The target is an N-acetyltransferase from Pseudomonadota: MQTEICRLTADEHDAAYRQAAYELLQQNGWAHRISSLEQFTALVNASACNFIALKDGQVIGYIRGITDGLSNGYISMLVVDPAYRKQGVGRDLVQAVINSAPGATWVLRAGHEGSANFFEKLGFEISTMAMERNRNS

The starting binder is a nanobody, numbered sequentially along its chain: EVQLVESGGGVVQPGGSLRLSCAASGSTFSDNNMAWYRQAPGKQRELVALIFSSGTKLSADSVKGRFTISRVNAKDTVYLQMNSLRPEDTALYYCYMMQIEDFKWFQYWGQGTLVTVSS

Predicted starting complex, target first:
Amino acid sequence: MQTEICRLTADEHDAAYRQAAYELLQQNGWAHRISSLEQFTALVNASACNFIALKDGQVIGYIRGITDGLSNGYISMLVVDPAYRKQGVGRDLVQAVINSAPGATWVLRAGHEGSANFFEKLGFEISTMAMERNRNS
Amino acid sequence: EVQLVESGGGVVQPGGSLRLSCAASGSTFSDNNMAWYRQAPGKQRELVALIFSSGTKLSADSVKGRFTISRVNAKDTVYLQMNSLRPEDTALYYCYMMQIEDFKWFQYWGQGTLVTVSS
Repeated sequence: MQTEICRLTADEHDAAYRQAAYELLQQNGWAHRISSLEQFTALVNASACNFIALKDGQVIGYIRGITDGLSNGYISMLVVDPAYRKQGVGRDLVQAVINSAPGATWVLRAGHEGSANFFEKLGFEISTMAMERNRNS
Repeated sequence: EVQLVESGGGVVQPGGSLRLSCAASGSTFSDNNMAWYRQAPGKQRELVALIFSSGTKLSADSVKGRFTISRVNAKDTVYLQMNSLRPEDTALYYCYMMQIEDFKWFQYWGQGTLVTVSS
């Protein structure tokens, strides 16, 4: 069975997929950023571009894109099931987000686990122009 | 130099079918993602369907179950099979290629082929 990429919404028809994506995020380094399924659902609703990767009906990846669809976008919360890494799933998820707004500038933080090299291979460059205001921790 | 040439557009009745074709040249087709976008009068261009070099597919919710994207790498061609056509599918349909080369990505667009769904 081939991998399929699907848009994920906050609608009830996607509730099972949202649950699975939430669990994948919790298990793979995002637990500190998302405290509940209700919070995750709100994030999905507030984000213009959410995609999941499916294999045999199983959610094996997720990506979140925030964008106006035209000018700017921000990529967050990319996760791929460890059993399916290095098979192009992460690349396809990023490209699905980019292709949702092909004229936009896309920004992300690549500060974790070899992610800079991954994104550079997808045509991203380190920016000297970005400024960041951290949340207080 | 990459060139994309669409064909297969035309006028069709609601409920009818059309198959769009896009012939690509000037690149290693099998390495690249291919897509169809559409733009109706007065609207923004929107993604209709995407097929990755891996064969993975993505379709817009509005066409899911009705449109199928496919590719034949031996022919350097991507297709859009459009079934159960509705008046709201009326648009100019563009072939699109995304190429990544030397850690940079490039976008290429065809000229568009017009699809009109009317009774």

All structures and effects on binding below come from prediction, not measurement, and are best read as plausible estimates.

The first variant, T56S + M98D, is predicted to improve binding. In CDR2, serine keeps threonine's hydrogen bond to the backbone of target T3, gives up packing against T3, E4 and I5, and adds a bond to D92. In CDR3, methionine rested against target Q95, whereas aspartate hydrogen-bonds to N99. These polar contacts may suit the target's polar helix surface, though neither mutation can be credited alone. This variant becomes the parent, the best design so far and the basis for comparison.

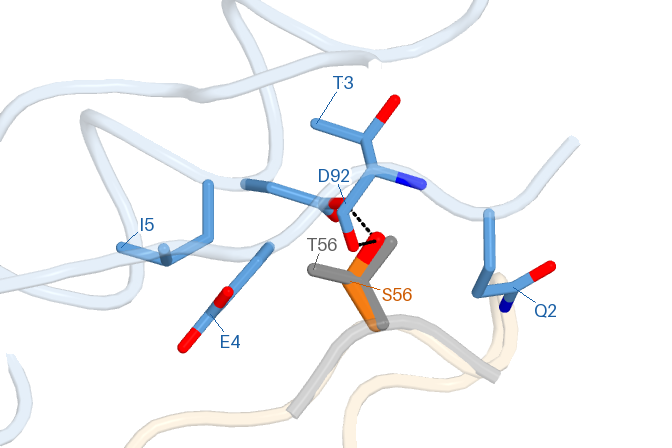
T56S near target T3, E4, I5 and D92, with the old side chain gray, the new one orange and target residues blue. Here and below, any dashes link polar atoms that lie close in one sampled model; the text counts only contacts that most of the models share.

S56I is predicted to impair binding severely. Isoleucine packs against target T3, E4 and I5 but has no hydroxyl to bond with T3 or D92. Binder K57 also loses its backbone pairing with target I5, suggesting that the bulkier residue disturbs how CDR2 meets this strand. The parent is kept.

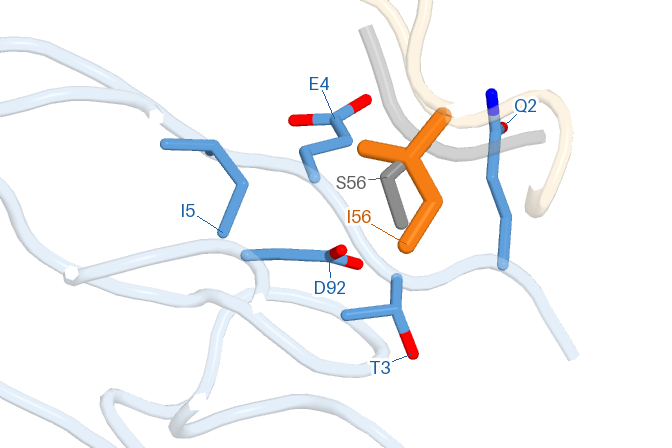
S56I beside target T3, E4, I5 and D92.

With S59T + W105R, binding is predicted to improve. Neither residue at CDR2 position 59 makes lasting contact with the target. In CDR3, arginine preserves tryptophan's packing on target I98 and adds a hydrogen bond to N99, while binder Y37 and L50 give up contacts with N99. Arginine's long stem and polar tip plausibly fit these adjacent nonpolar and polar partners, although its effect is not isolated. Both mutations enter the parent.

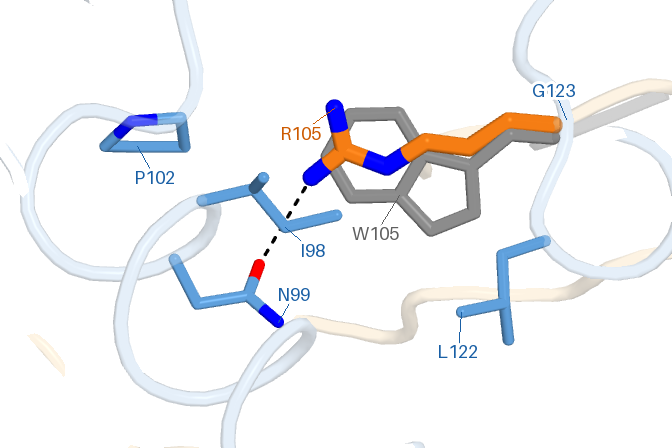
W105R with target I98, N99 and P102.

D98G + F103G is predicted to leave binding essentially unchanged. These CDR3 glycines remove the aspartate's bond to target N99 and the phenyl ring's packing on E120 and K121. Binder R105 also releases N99, but Y37, L47 and L50 pick up contacts with it, perhaps compensating. The parent stays.

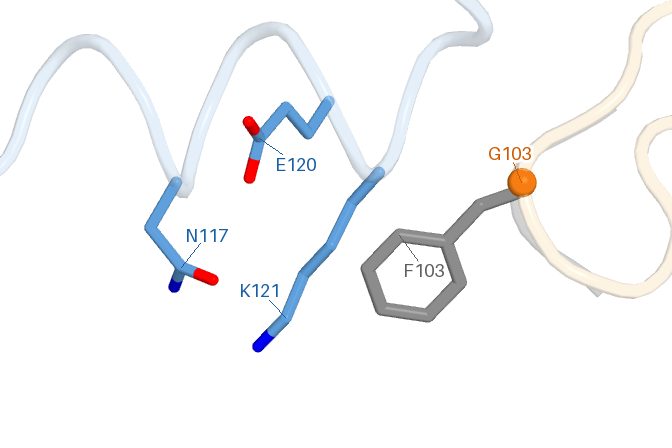
F103G near target E120 and K121.

Y96W + F103L is predicted to impair binding greatly. Binder Y96, at the base of CDR3, hydrogen-bonds to target N99 and packs against N99 and P102; tryptophan only grazes N99. Leucine likewise keeps little of the contact with target E120 and K121. Since glycine at 103 was tolerated in the previous pair, suspicion falls on the larger ring at 96, especially as framework Y37 also loses its hold on target N99 and P102. Neither mutation is kept.

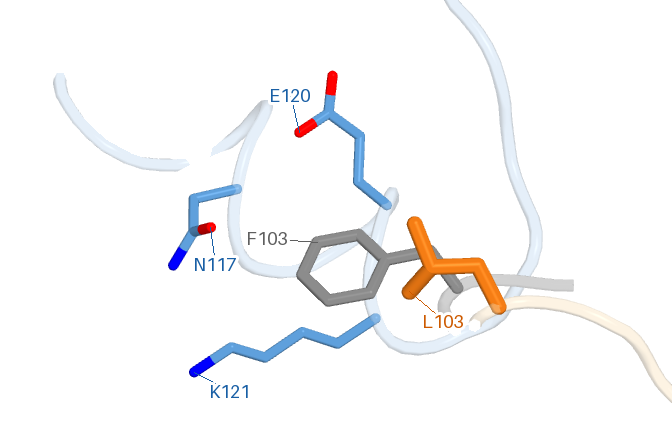
F103L near target E120 and K121.

For S56Y + L58I, the prediction is a severe impairment of binding. In the parent's CDR2, S56 bonds to target T3 and D92, and L58 packs on I5 and F51. The variant cannot be placed reliably on the target, so its contacts are unknown. Crowding by tyrosine or altered branching at 58 could be responsible, and both are discarded.

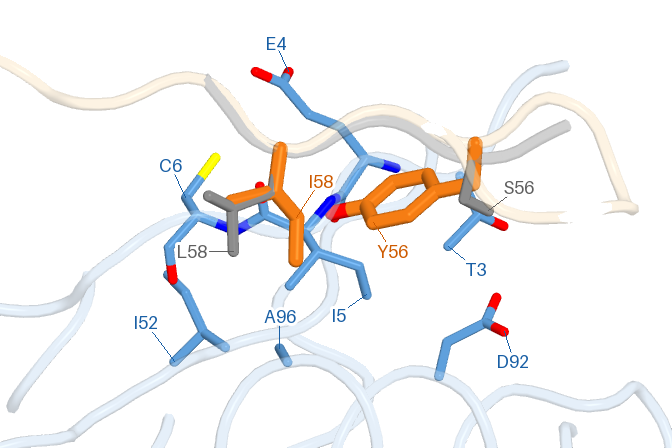
S56Y + L58I laid onto the parent's pose, near target T3, I5, D92 and A96.

S54K + K57V is predicted to impair binding sharply. Lysine at CDR2 position 54 loses serine's hydrogen bond to target D92 and forms no salt bridge in return; its backbone bonds to Q2 instead. Valine at 57 loses the backbone pairing with target I5. An opposite charge nearby apparently cannot guarantee a contact when the geometry changes. The parent stands.

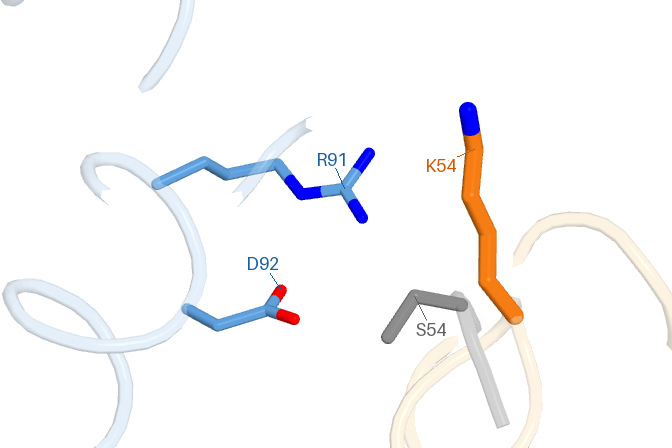
S54K near target R91 and D92.

L50Q + S54P is also predicted to impair binding heavily. At the start of CDR2, glutamine turns leucine's faint contact with target N99 into packing and a hydrogen bond, but binder D98 loses its own bond there. Proline, lacking a hydroxyl, abandons target D92. The new bond may merely displace an existing one, and the pair is dropped.

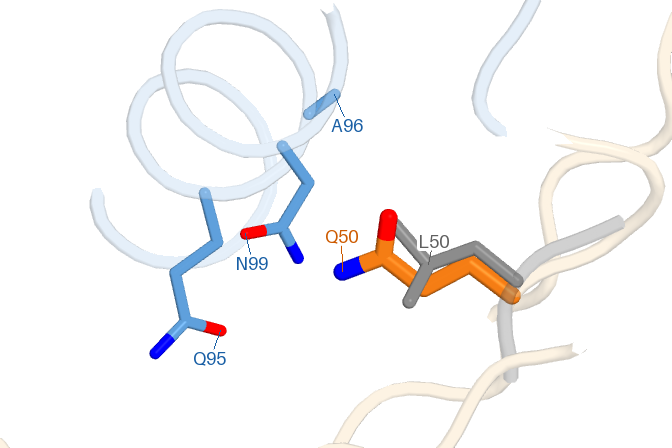
L50Q with target Q95, A96 and N99.

F52Y + I100Y is predicted to impair binding drastically. In the parent, F52 of CDR2 lies against target I5, D92, Q95 and A96, while I100 of CDR3 packs on L122. Both replacements add size and polarity to nonpolar side chains, but with no dependable model of the complex, the cause cannot be traced. The parent is unchanged.

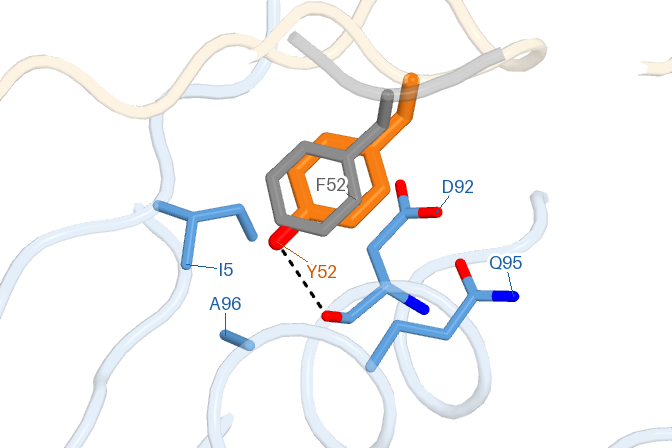
F52Y with target I5, D92, Q95 and A96.

A large impairment of binding is predicted for L58N + Y96H. Asparagine still touches target I5 and bonds to its backbone, but loses leucine's packing on F51. Histidine, shorter than tyrosine, scarcely reaches target N99 and leaves P102. Lost packing at either site could outweigh the new bond, and neither mutation is retained.

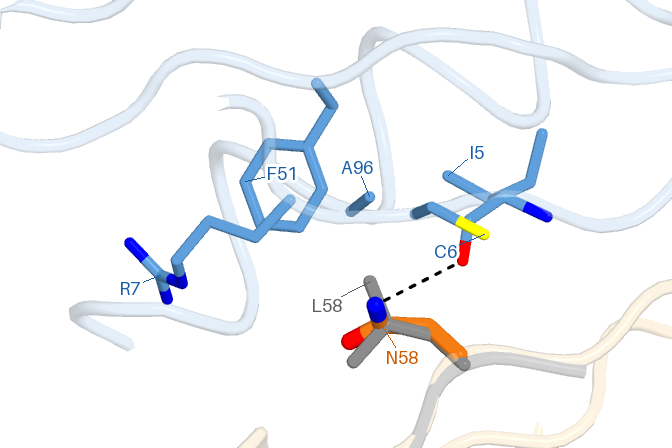
L58N near target I5, F51 and A96.

Y96I is predicted to impair binding strongly. Isoleucine retains none of tyrosine's contacts with target N99 and P102. Binder Y37 loses the same partners, and CDR2 shifts its bonding along target Q2 and T3. This single mutation suggests that tyrosine's reach and hydroxyl help position the wider interface, so Y96 stays.

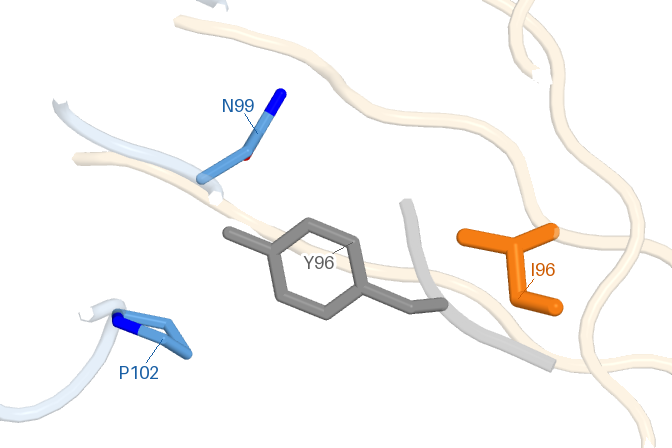
Y96I near target N99 and P102.

L58P + R105T is predicted to impair binding profoundly. It replaces the leucine lying on target I5 and F51 and the arginine spanning I98 and N99. No trustworthy arrangement of the complex emerges. Proline might distort CDR2 and threonine might be too short, but these remain guesses. The parent is kept.

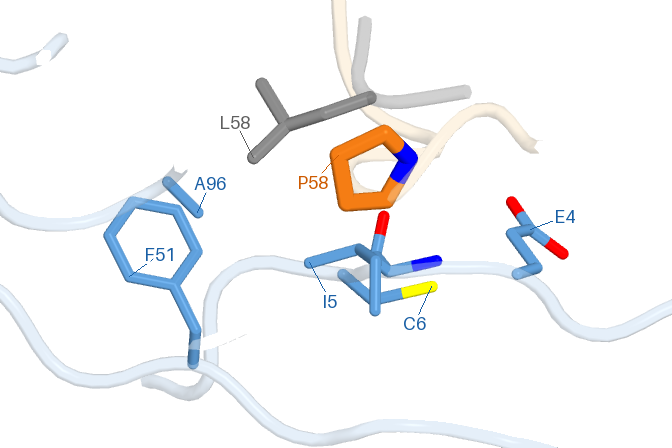
L58P laid onto the parent's pose, near target I5, F51 and A96.

F52Y on its own is predicted to impair binding severely. Tyrosine keeps phenylalanine's packing on target I5, D92 and Q95 and gains hydrogen bonds to the backbone of D92 and A96. Packing on A96 disappears, as does that of binder Y96 on target N99. The contacts do not fully explain so large a penalty; burying a hydroxyl in a snug site may cost more than its bonds return. F52 remains.

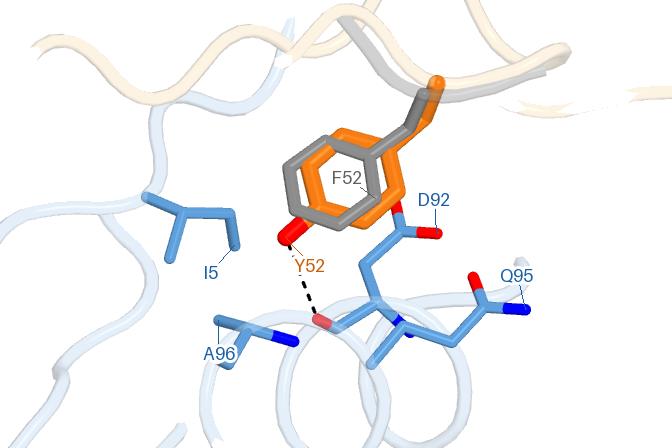
F52Y among target I5, D92, Q95 and A96.

N33D is predicted to improve binding greatly. In CDR1, aspartate preserves asparagine's hydrogen bond to target Q95 and adds a salt bridge to R91. Binder D98 now also bonds to target Q95 and binder L58 packs on A96, although binder S56 releases D92. The likely advantage is a complementary charge delivered with almost no change in shape. This variant becomes the parent.

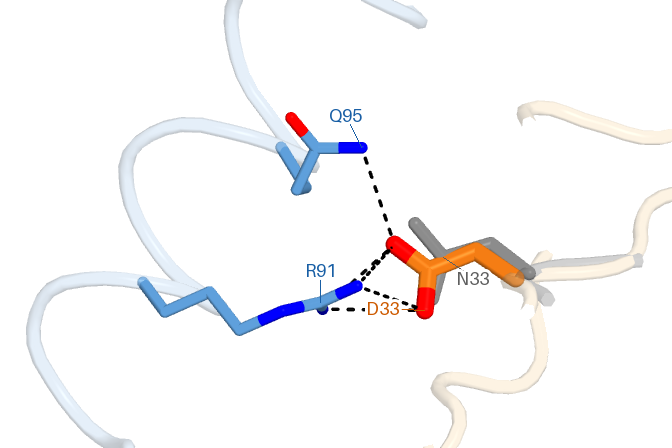
N33D with target R91 and Q95.

L58Q + Y96F is predicted to impair binding. Glutamine keeps leucine's packing on target I5 and F51 but loses A96. Phenylalanine still lies against target N99, yet lacks tyrosine's hydrogen bond and its contact with P102. Preserving much of the packing may explain why the penalty is smaller than for earlier variants at these positions. Neither is adopted.

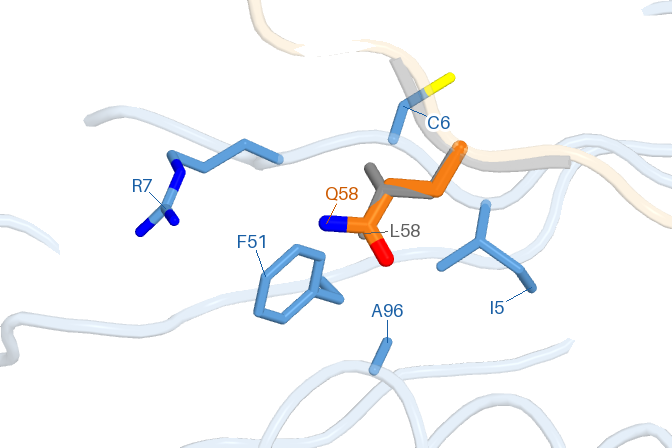
L58Q near target I5, F51 and A96.

G55R is predicted to make no appreciable difference to binding. Glycine and arginine both merely brush target Q2, so this CDR2 position probably has room for a side chain but offers it no useful partner. The parent keeps glycine.

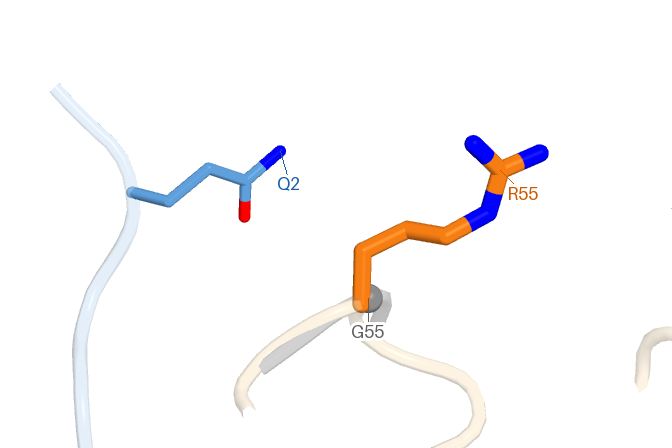
G55R near target Q2.

With D98T + R105T, binding is predicted to be impaired. Threonine at 98 loses aspartate's bonds to target Q95 and N99, while threonine at 105 loses arginine's packing on I98 and bond to N99. Unlike in the glycine variant, no compensating contacts appear, which may account for the different outcome. The parent stands.

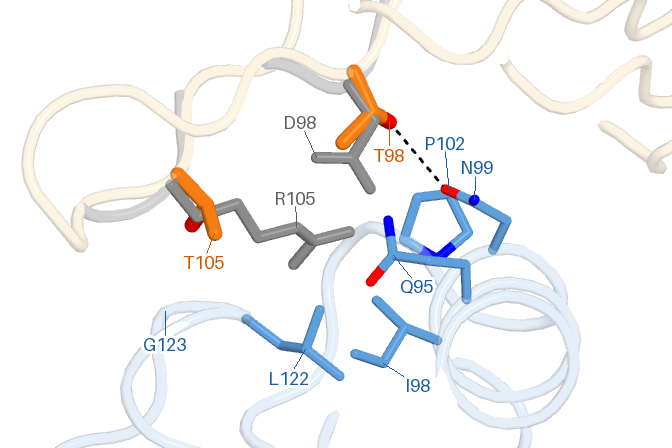
D98T + R105T near target Q95, I98 and N99.

The best design carries N33D + T56S + S59T + M98D + W105R and is predicted, with a confidently modelled interface, to bind far better than the starting nanobody: EVQLVESGGGVVQPGGSLRLSCAASGSTFSDNDMAWYRQAPGKQRELVALIFSSGSKLTADSVKGRFTISRVNAKDTVYLQMNSLRPEDTALYYCYMDQIEDFKRFQYWGQGTLVTVSS

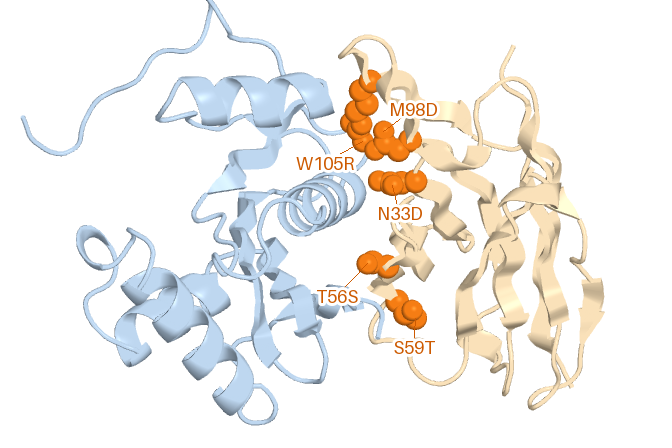
The final complex, with the target pale blue, the binder pale orange and side chains that differ from the start as orange spheres.

The predictions favor a binder that joins the target's strand around I5 to its helix from R91 to N99. The clearest gain comes from aspartate at binder position 33, facing target R91 and Q95. In CDR2, they favor small hydroxyl residues at 54 and 56 for target D92 and T3, intact backbone pairing between 57 and target I5, and nonpolar packing from F52 and L58 around target I5, F51 and A96. Binder Y96 and Y37 hold target N99 and P102, supported by aspartate at 98 and a long, polar-tipped arginine at 105, though the evidence for these last two comes only from paired mutations. Binder positions 55 and 103 appear more forgiving. The changes to avoid are a hydroxyl on the ring at 52, bulk at 56 and replacement of Y96, and the variants that alter 54 or 58 also argue for leaving those alone. Extra hydrogen bonds are not favored when they cost existing packing.